User: The target is a fibronectin type-III domain-containing protein from Acidobacteriota.

Target sequence: MDELTPKQCEAIAQNHAIELRFTKPAGLTLEVWRREGDTTGWELIAATTRQRYVDRPTKPGQYYEYRTRAKKGEAVSDFSPSTVVYGK

Starting nanobody, numbered sequentially along the chain: QVQLQESGGGLVQPGGSLRLSCSASGSIFRVDAMGWYRQALGKQRELVANINYDGDTLYIDSVKGRFTISRDNAKNMVYLQMNSLKPEDTAVYFCNADIVLEDYPLEDDEYWGQGTQVTVSS

Every structure and every effect on binding here is a computer prediction rather than a measurement.

What does L58→M in the binder's CDR2 do?

Model: It is predicted to diminish binding. L58 rests against the target's E31, A47 and K71, whereas the methionine variant cannot be placed reliably on the target. A longer, more flexible side chain may fit this strand surface less well.

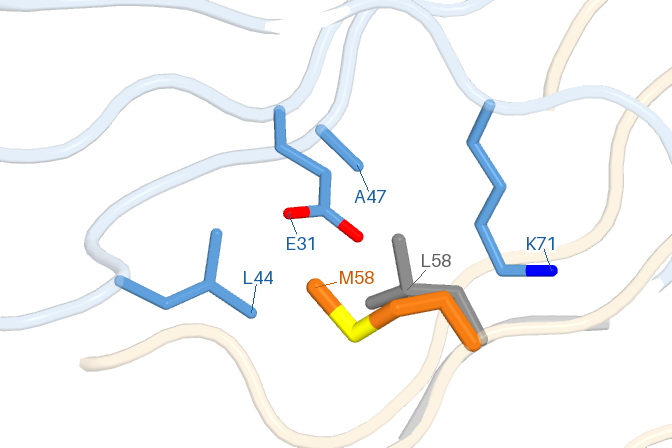
L58→M is overlaid on the parent's pose near target E31, L44, A47 and K71, with the old side chain gray, the new one orange and target residues blue. The close-ups each come from a single predicted structure, whose polar contacts are dashed; the description keeps to bonds found in a majority of the models.

User: What about D98→H in CDR3?

Model: This substitution is predicted to diminish binding greatly. D98 hydrogen-bonds to the backbone and side chain of target T49 and lies against R50. No dependable pose emerges with histidine, whose bulkier, mostly neutral ring is probably a poor replacement for a carboxylate here.

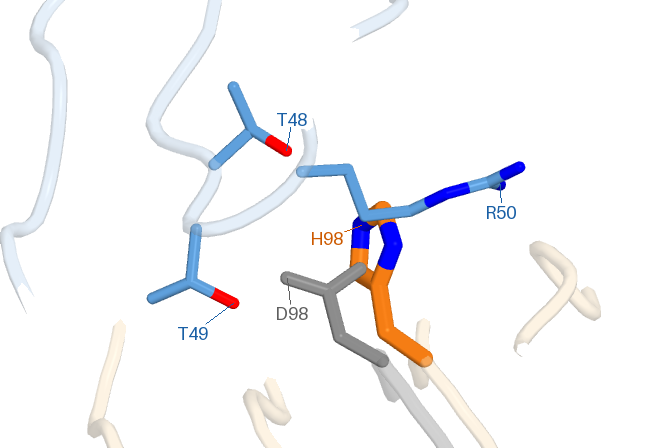
D98→H is shown with target T48, T49 and R50.

User: And V31→T in CDR1?

Model: Binding is predicted to diminish. V31 has no steady contact with the target, and the variant's placement is uncertain. Threonine swaps a methyl group for a hydroxyl, but the contacts do not explain why that matters.

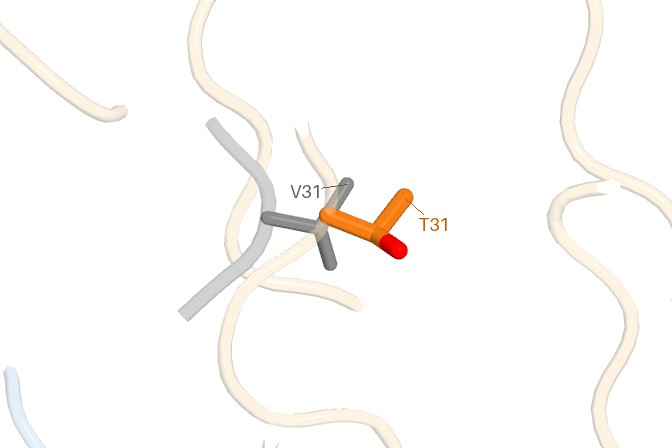
V31→T is shown with no target residue near enough to draw.

User: How does D98→E fare?

Model: It is predicted to boost binding. Glutamate keeps aspartate's hydrogen bonds to target T49 and its contact with R50, and adds packing and a hydrogen bond with T48. The extra methylene seems to give the same charged group a better reach. Binder D32 also gains packing and a salt bridge with target R50. This variant becomes the parent sequence.

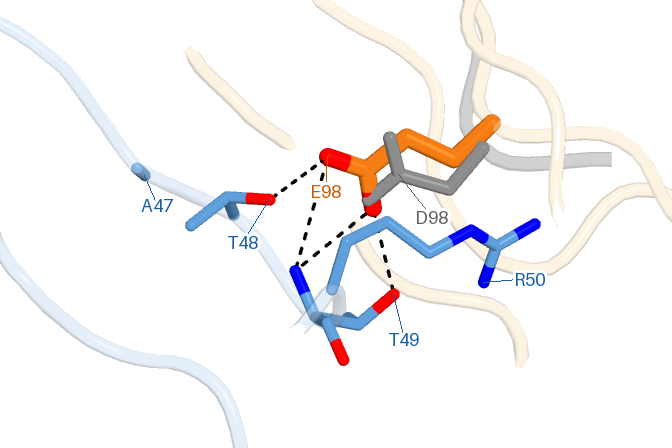
D98→E is shown with target A47, T48, T49 and R50.

User: What happens with A33→G in CDR1?

Model: The variant is predicted to diminish binding. Alanine and glycine both only graze target T49, so the contacts offer little explanation. Glycine's greater backbone freedom might loosen the loop.

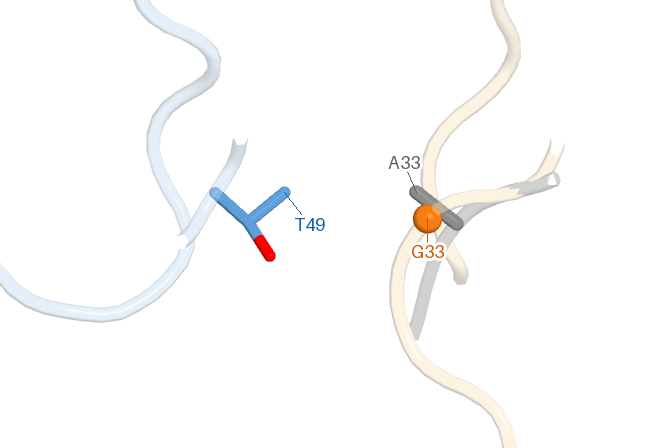
A33→G appears beside target T49.

User: What does E98→I do?

Model: It is predicted to diminish binding sharply, and no convincing complex emerges. Isoleucine's side chain cannot form the hydrogen bonds that glutamate makes with target T48 and T49, which suggests that hydrophobic bulk is no substitute for them.

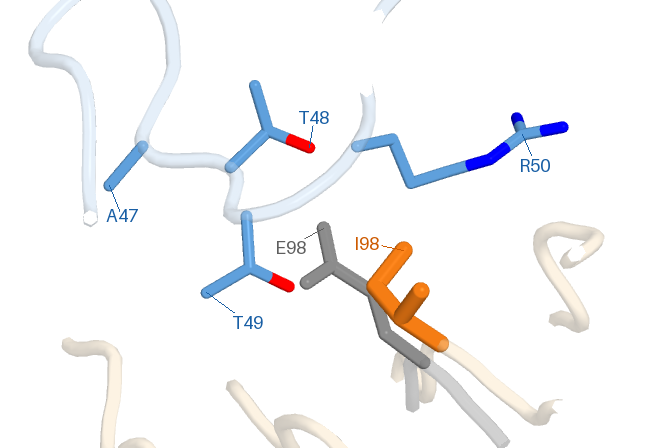
E98→I is shown with target A47, T48, T49 and R50.

User: And N50→D in the binder's CDR2?

Model: Binding is predicted to diminish greatly. N50 sits against target A47, while the aspartate variant has no reliable pose. The side chains are nearly the same size, so the likely cost is placing a charge against a nonpolar methyl group.

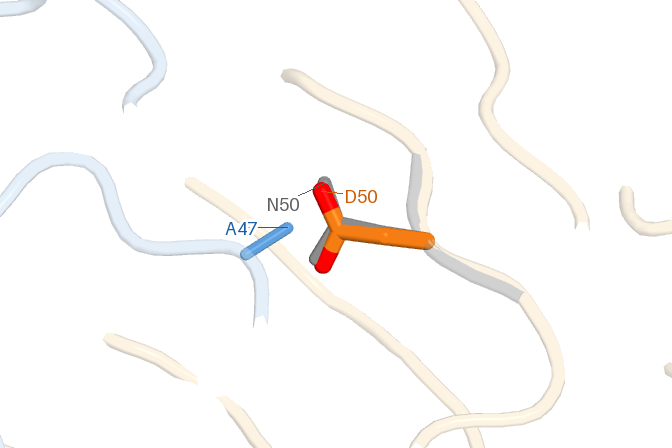
N50→D is overlaid on the parent's pose beside target A47.

User: How about L58→W?

Model: Tryptophan is predicted to diminish binding substantially. It keeps leucine's contacts with target E31 and K71, adds T29 and A47, and hydrogen-bonds to E31. Elsewhere, binder Y37 loses its packing against target A46, and binder D32 loses its hold on target R50, which instead forms a salt bridge with binder E110. The large ring may gain local contacts at the expense of the overall fit.

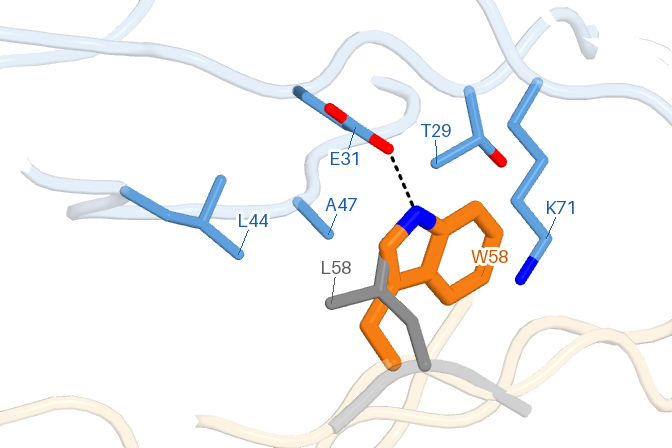
L58→W is shown among target T29, E31, L44, A47 and K71.

User: What is the effect of D32→N in CDR1?

Model: Predicted binding is essentially unchanged, and the parent sequence keeps D32. Asparagine gives up the packing and salt bridge with target R50 and only brushes T49. Binder L58 gains contact with target A47, and binder E110 with target R50, which may compensate.

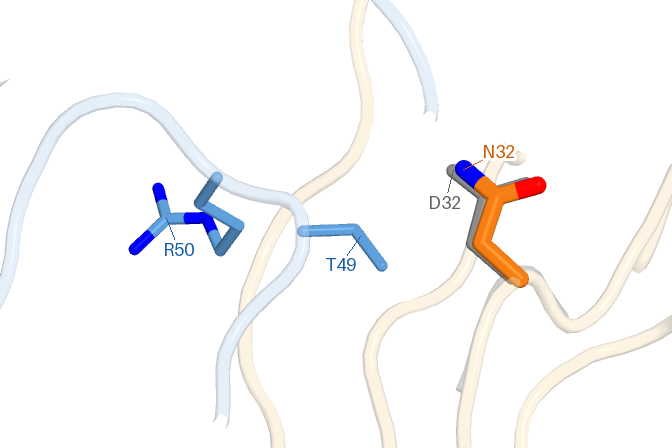
D32→N appears with target T49 and R50.

User: And D32→I?

Model: This one is predicted to diminish binding. Isoleucine also loses target R50 and hardly reaches T49, although binder E98 gains packing on T49 and the backbone of binder D108 hydrogen-bonds to R50. Since asparagine loses the same salt bridge without penalty, the cost may come from isoleucine's branched, hydrophobic bulk.

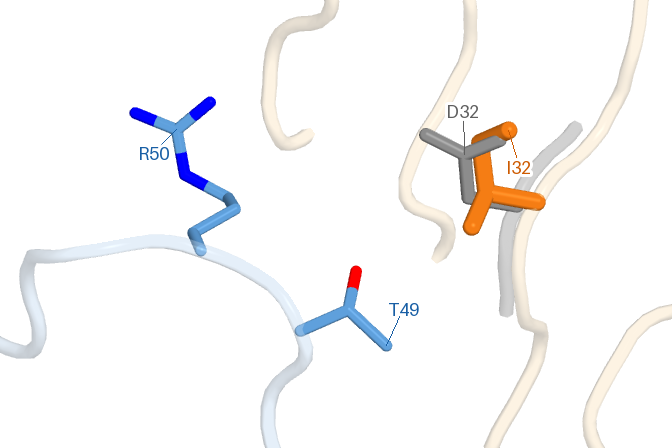
D32→I appears with target T49 and R50.

User: What does N50→W do?

Model: It is predicted to diminish binding severely. Asparagine fits against target A47, but with tryptophan the binder finds no trustworthy placement. The ring is probably too large. Taken with the aspartate variant, this points to a site suited to a compact, neutral side chain.

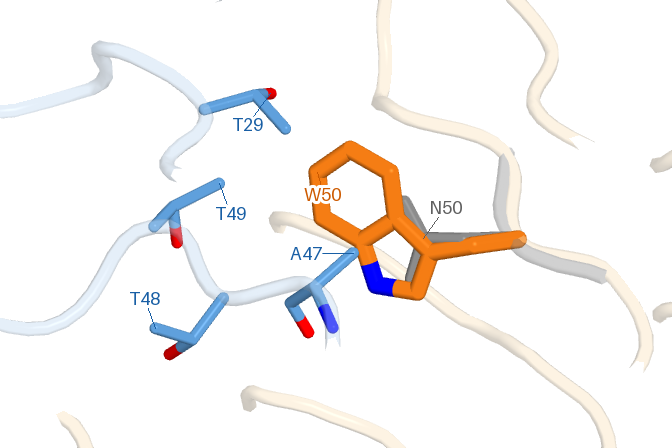
N50→W is overlaid on the parent's pose near target T29, A47, T48 and T49.

User: How does D56→F in CDR2 fare?

Model: Binding is predicted to diminish markedly. Aspartate hydrogen-bonds to the backbone of target G73, while phenylalanine merely leans on that residue. Binder N52 gains a hydrogen bond to target T29, but that apparently cannot offset replacing a polar partner for the loop backbone with an aromatic ring.

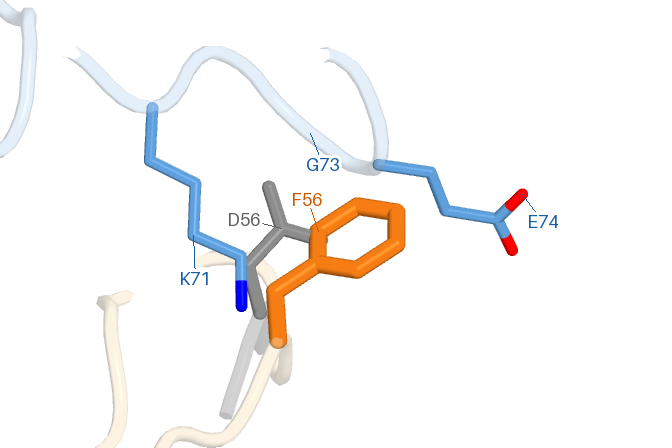
D56→F is shown with target K71, G73 and E74.

User: What about L58→T?

Model: Threonine is predicted to boost binding. Where leucine touches target E31 and K71, threonine sits against E31 and A47. Binder N52 gains a hydrogen bond to target T29 and binder D56 gains contact with target K72, although binder Y37 loses its hydrogen bond to the A47 backbone. The smaller side chain may let CDR2 settle more snugly than methionine or tryptophan would. The parent sequence now carries L58→T/D98→E.

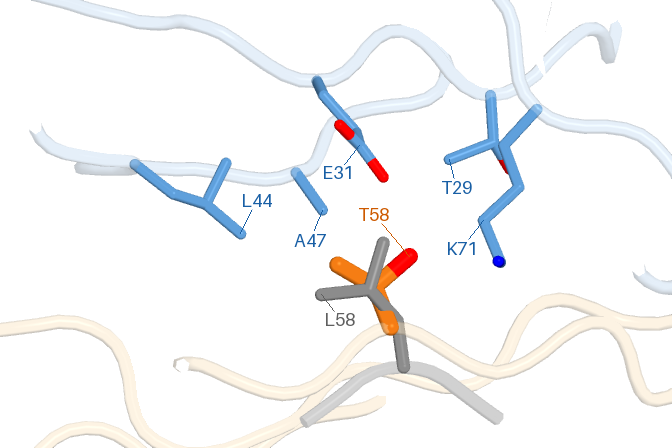
L58→T is shown among target T29, E31, L44, A47 and K71.

User: What happens with I99→M in CDR3?

Model: It is predicted to diminish binding greatly. Isoleucine only skims target R50, and methionine makes no lasting contact. Binder D32 loses its interactions with R50 and binder D56 loses target K72, while binder L47 gains a backbone hydrogen bond with target I45. The effect seems indirect, perhaps through the shape of CDR3 next to E98.

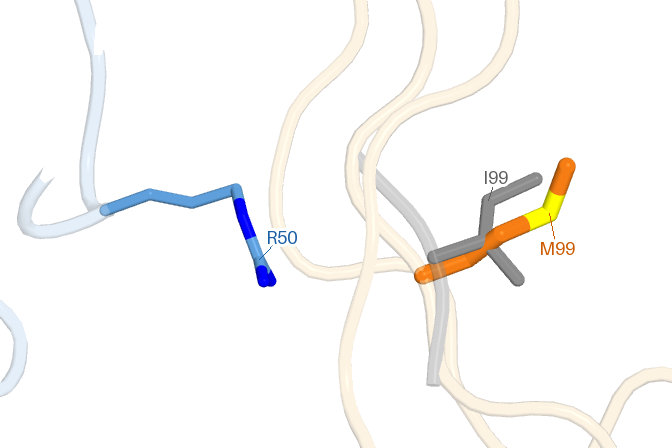
I99→M appears beside target R50.

User: And N52→D in CDR2?

Model: This substitution is predicted to diminish binding. Asparagine hydrogen-bonds to target T29, which aspartate scarcely touches, possibly because it lacks the amide's donor group. Binder D56 also loses target K72. Binder Y37 and L47 gain hydrogen bonds to the target backbone at A47 and I45, apparently without making up the difference.

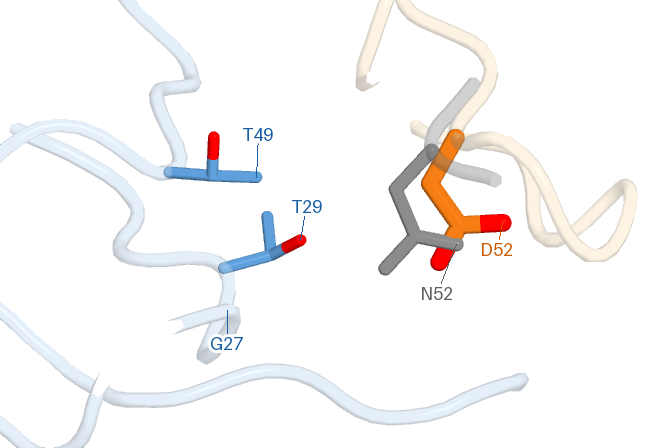
N52→D is shown with target G27, T29 and T49.

User: What does E98→D do in this parent sequence?

Model: Returning to aspartate is predicted to diminish binding sharply, leaving no well-defined pose. The charge is the same, which supports the idea that glutamate's length is what lets it engage target T48 along with T49 and R50.

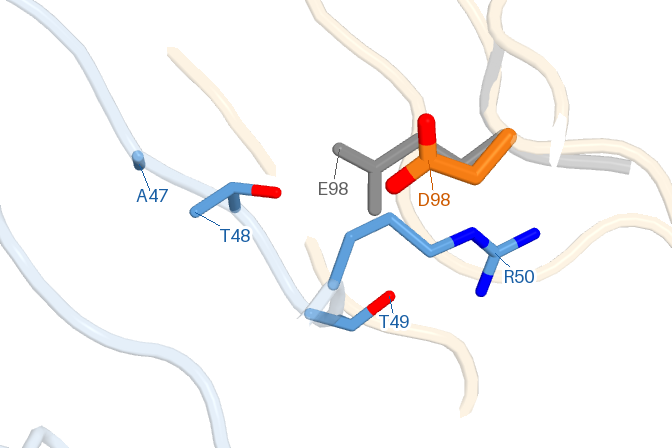
E98→D is overlaid on the parent's pose near target A47, T48, T49 and R50.

User: How about D56→L?

Model: Binding is predicted to diminish. Leucine lies against target K71 and G73, giving up aspartate's contact with K72 and its hydrogen bond to the G73 backbone. Binder Y37, L47 and T58 gain hydrogen bonds to target A47, I45 and K71, respectively. As with phenylalanine, a nonpolar side chain seems less suited than aspartate to this lysine-bearing loop.

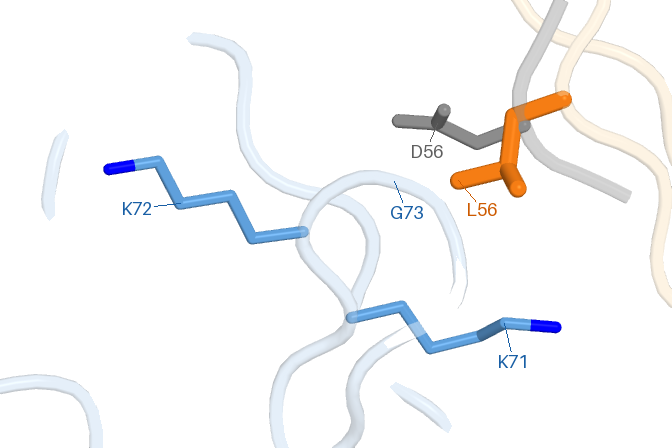
D56→L is shown with target K71, K72 and G73.

User: What is the effect of D32→P?

Model: It is predicted to leave binding about the same, so D32 stays. Proline loses the packing and salt bridge with target R50 and makes only glancing contact with T49. Like asparagine, it suggests that this salt bridge is dispensable.

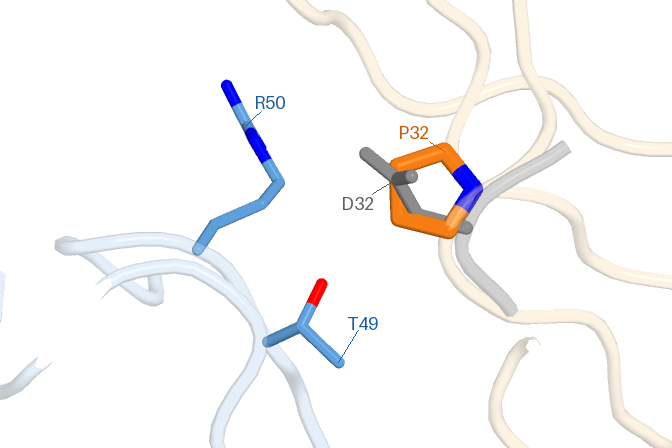
D32→P appears with target T49 and R50.

User: And Y59→W in CDR2?

Model: The larger ring is predicted to diminish binding. Both residues just brush target L44, so their own contacts do not account for it. Binder D56 loses its contact with target K72, which may reflect a shift in CDR2.

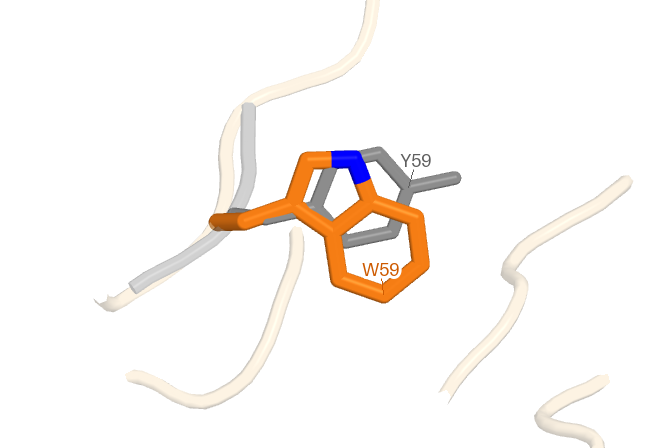
Y59→W is shown with no target residue near enough to draw.

User: Which design comes out best, and what does this target want from a binder?

Model: The best carries L58→T/D98→E, which together are predicted to boost binding greatly over the starting nanobody. Its modelled interface is moderately confident.

Final sequence: QVQLQESGGGLVQPGGSLRLSCSASGSIFRVDAMGWYRQALGKQRELVANINYDGDTTYIDSVKGRFTISRDNAKNMVYLQMNSLKPEDTAVYFCNAEIVLEDYPLEDDEYWGQGTQVTVSS

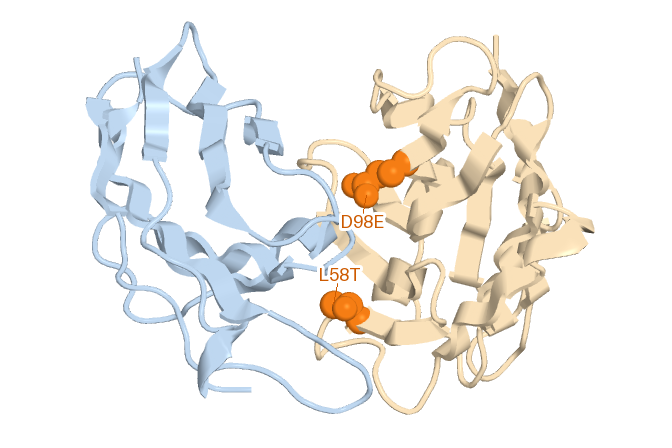
The final complex is shown with the target pale blue, the binder pale orange and the side chains of L58→T/D98→E as orange spheres.

The predictions favor glutamate at binder position 98, long enough to hydrogen-bond with target T48 and T49 while lying against R50. In CDR2 they favor compact, polar side chains: threonine at 58 against target E31 and A47, neutral asparagines at 50 and 52 facing A47 and T29, and aspartate at 56 for the G73 backbone. The framework also takes part, with binder L47 on target L44, I45 and A46, binder I60 on target L44, and binder Q44 on target P57, though no variant probes these positions.

The predictions disfavor shortening or replacing the acid at binder position 98, large side chains at 50 or 58, negative charge at 50 or 52, and hydrophobic residues at 56. Position 32 accepts asparagine or proline, but isoleucine fares worse. They also favor keeping binder V31, A33, Y59 and I99, where the substitutions tried are predicted to diminish binding even though these residues make little or no contact with the target.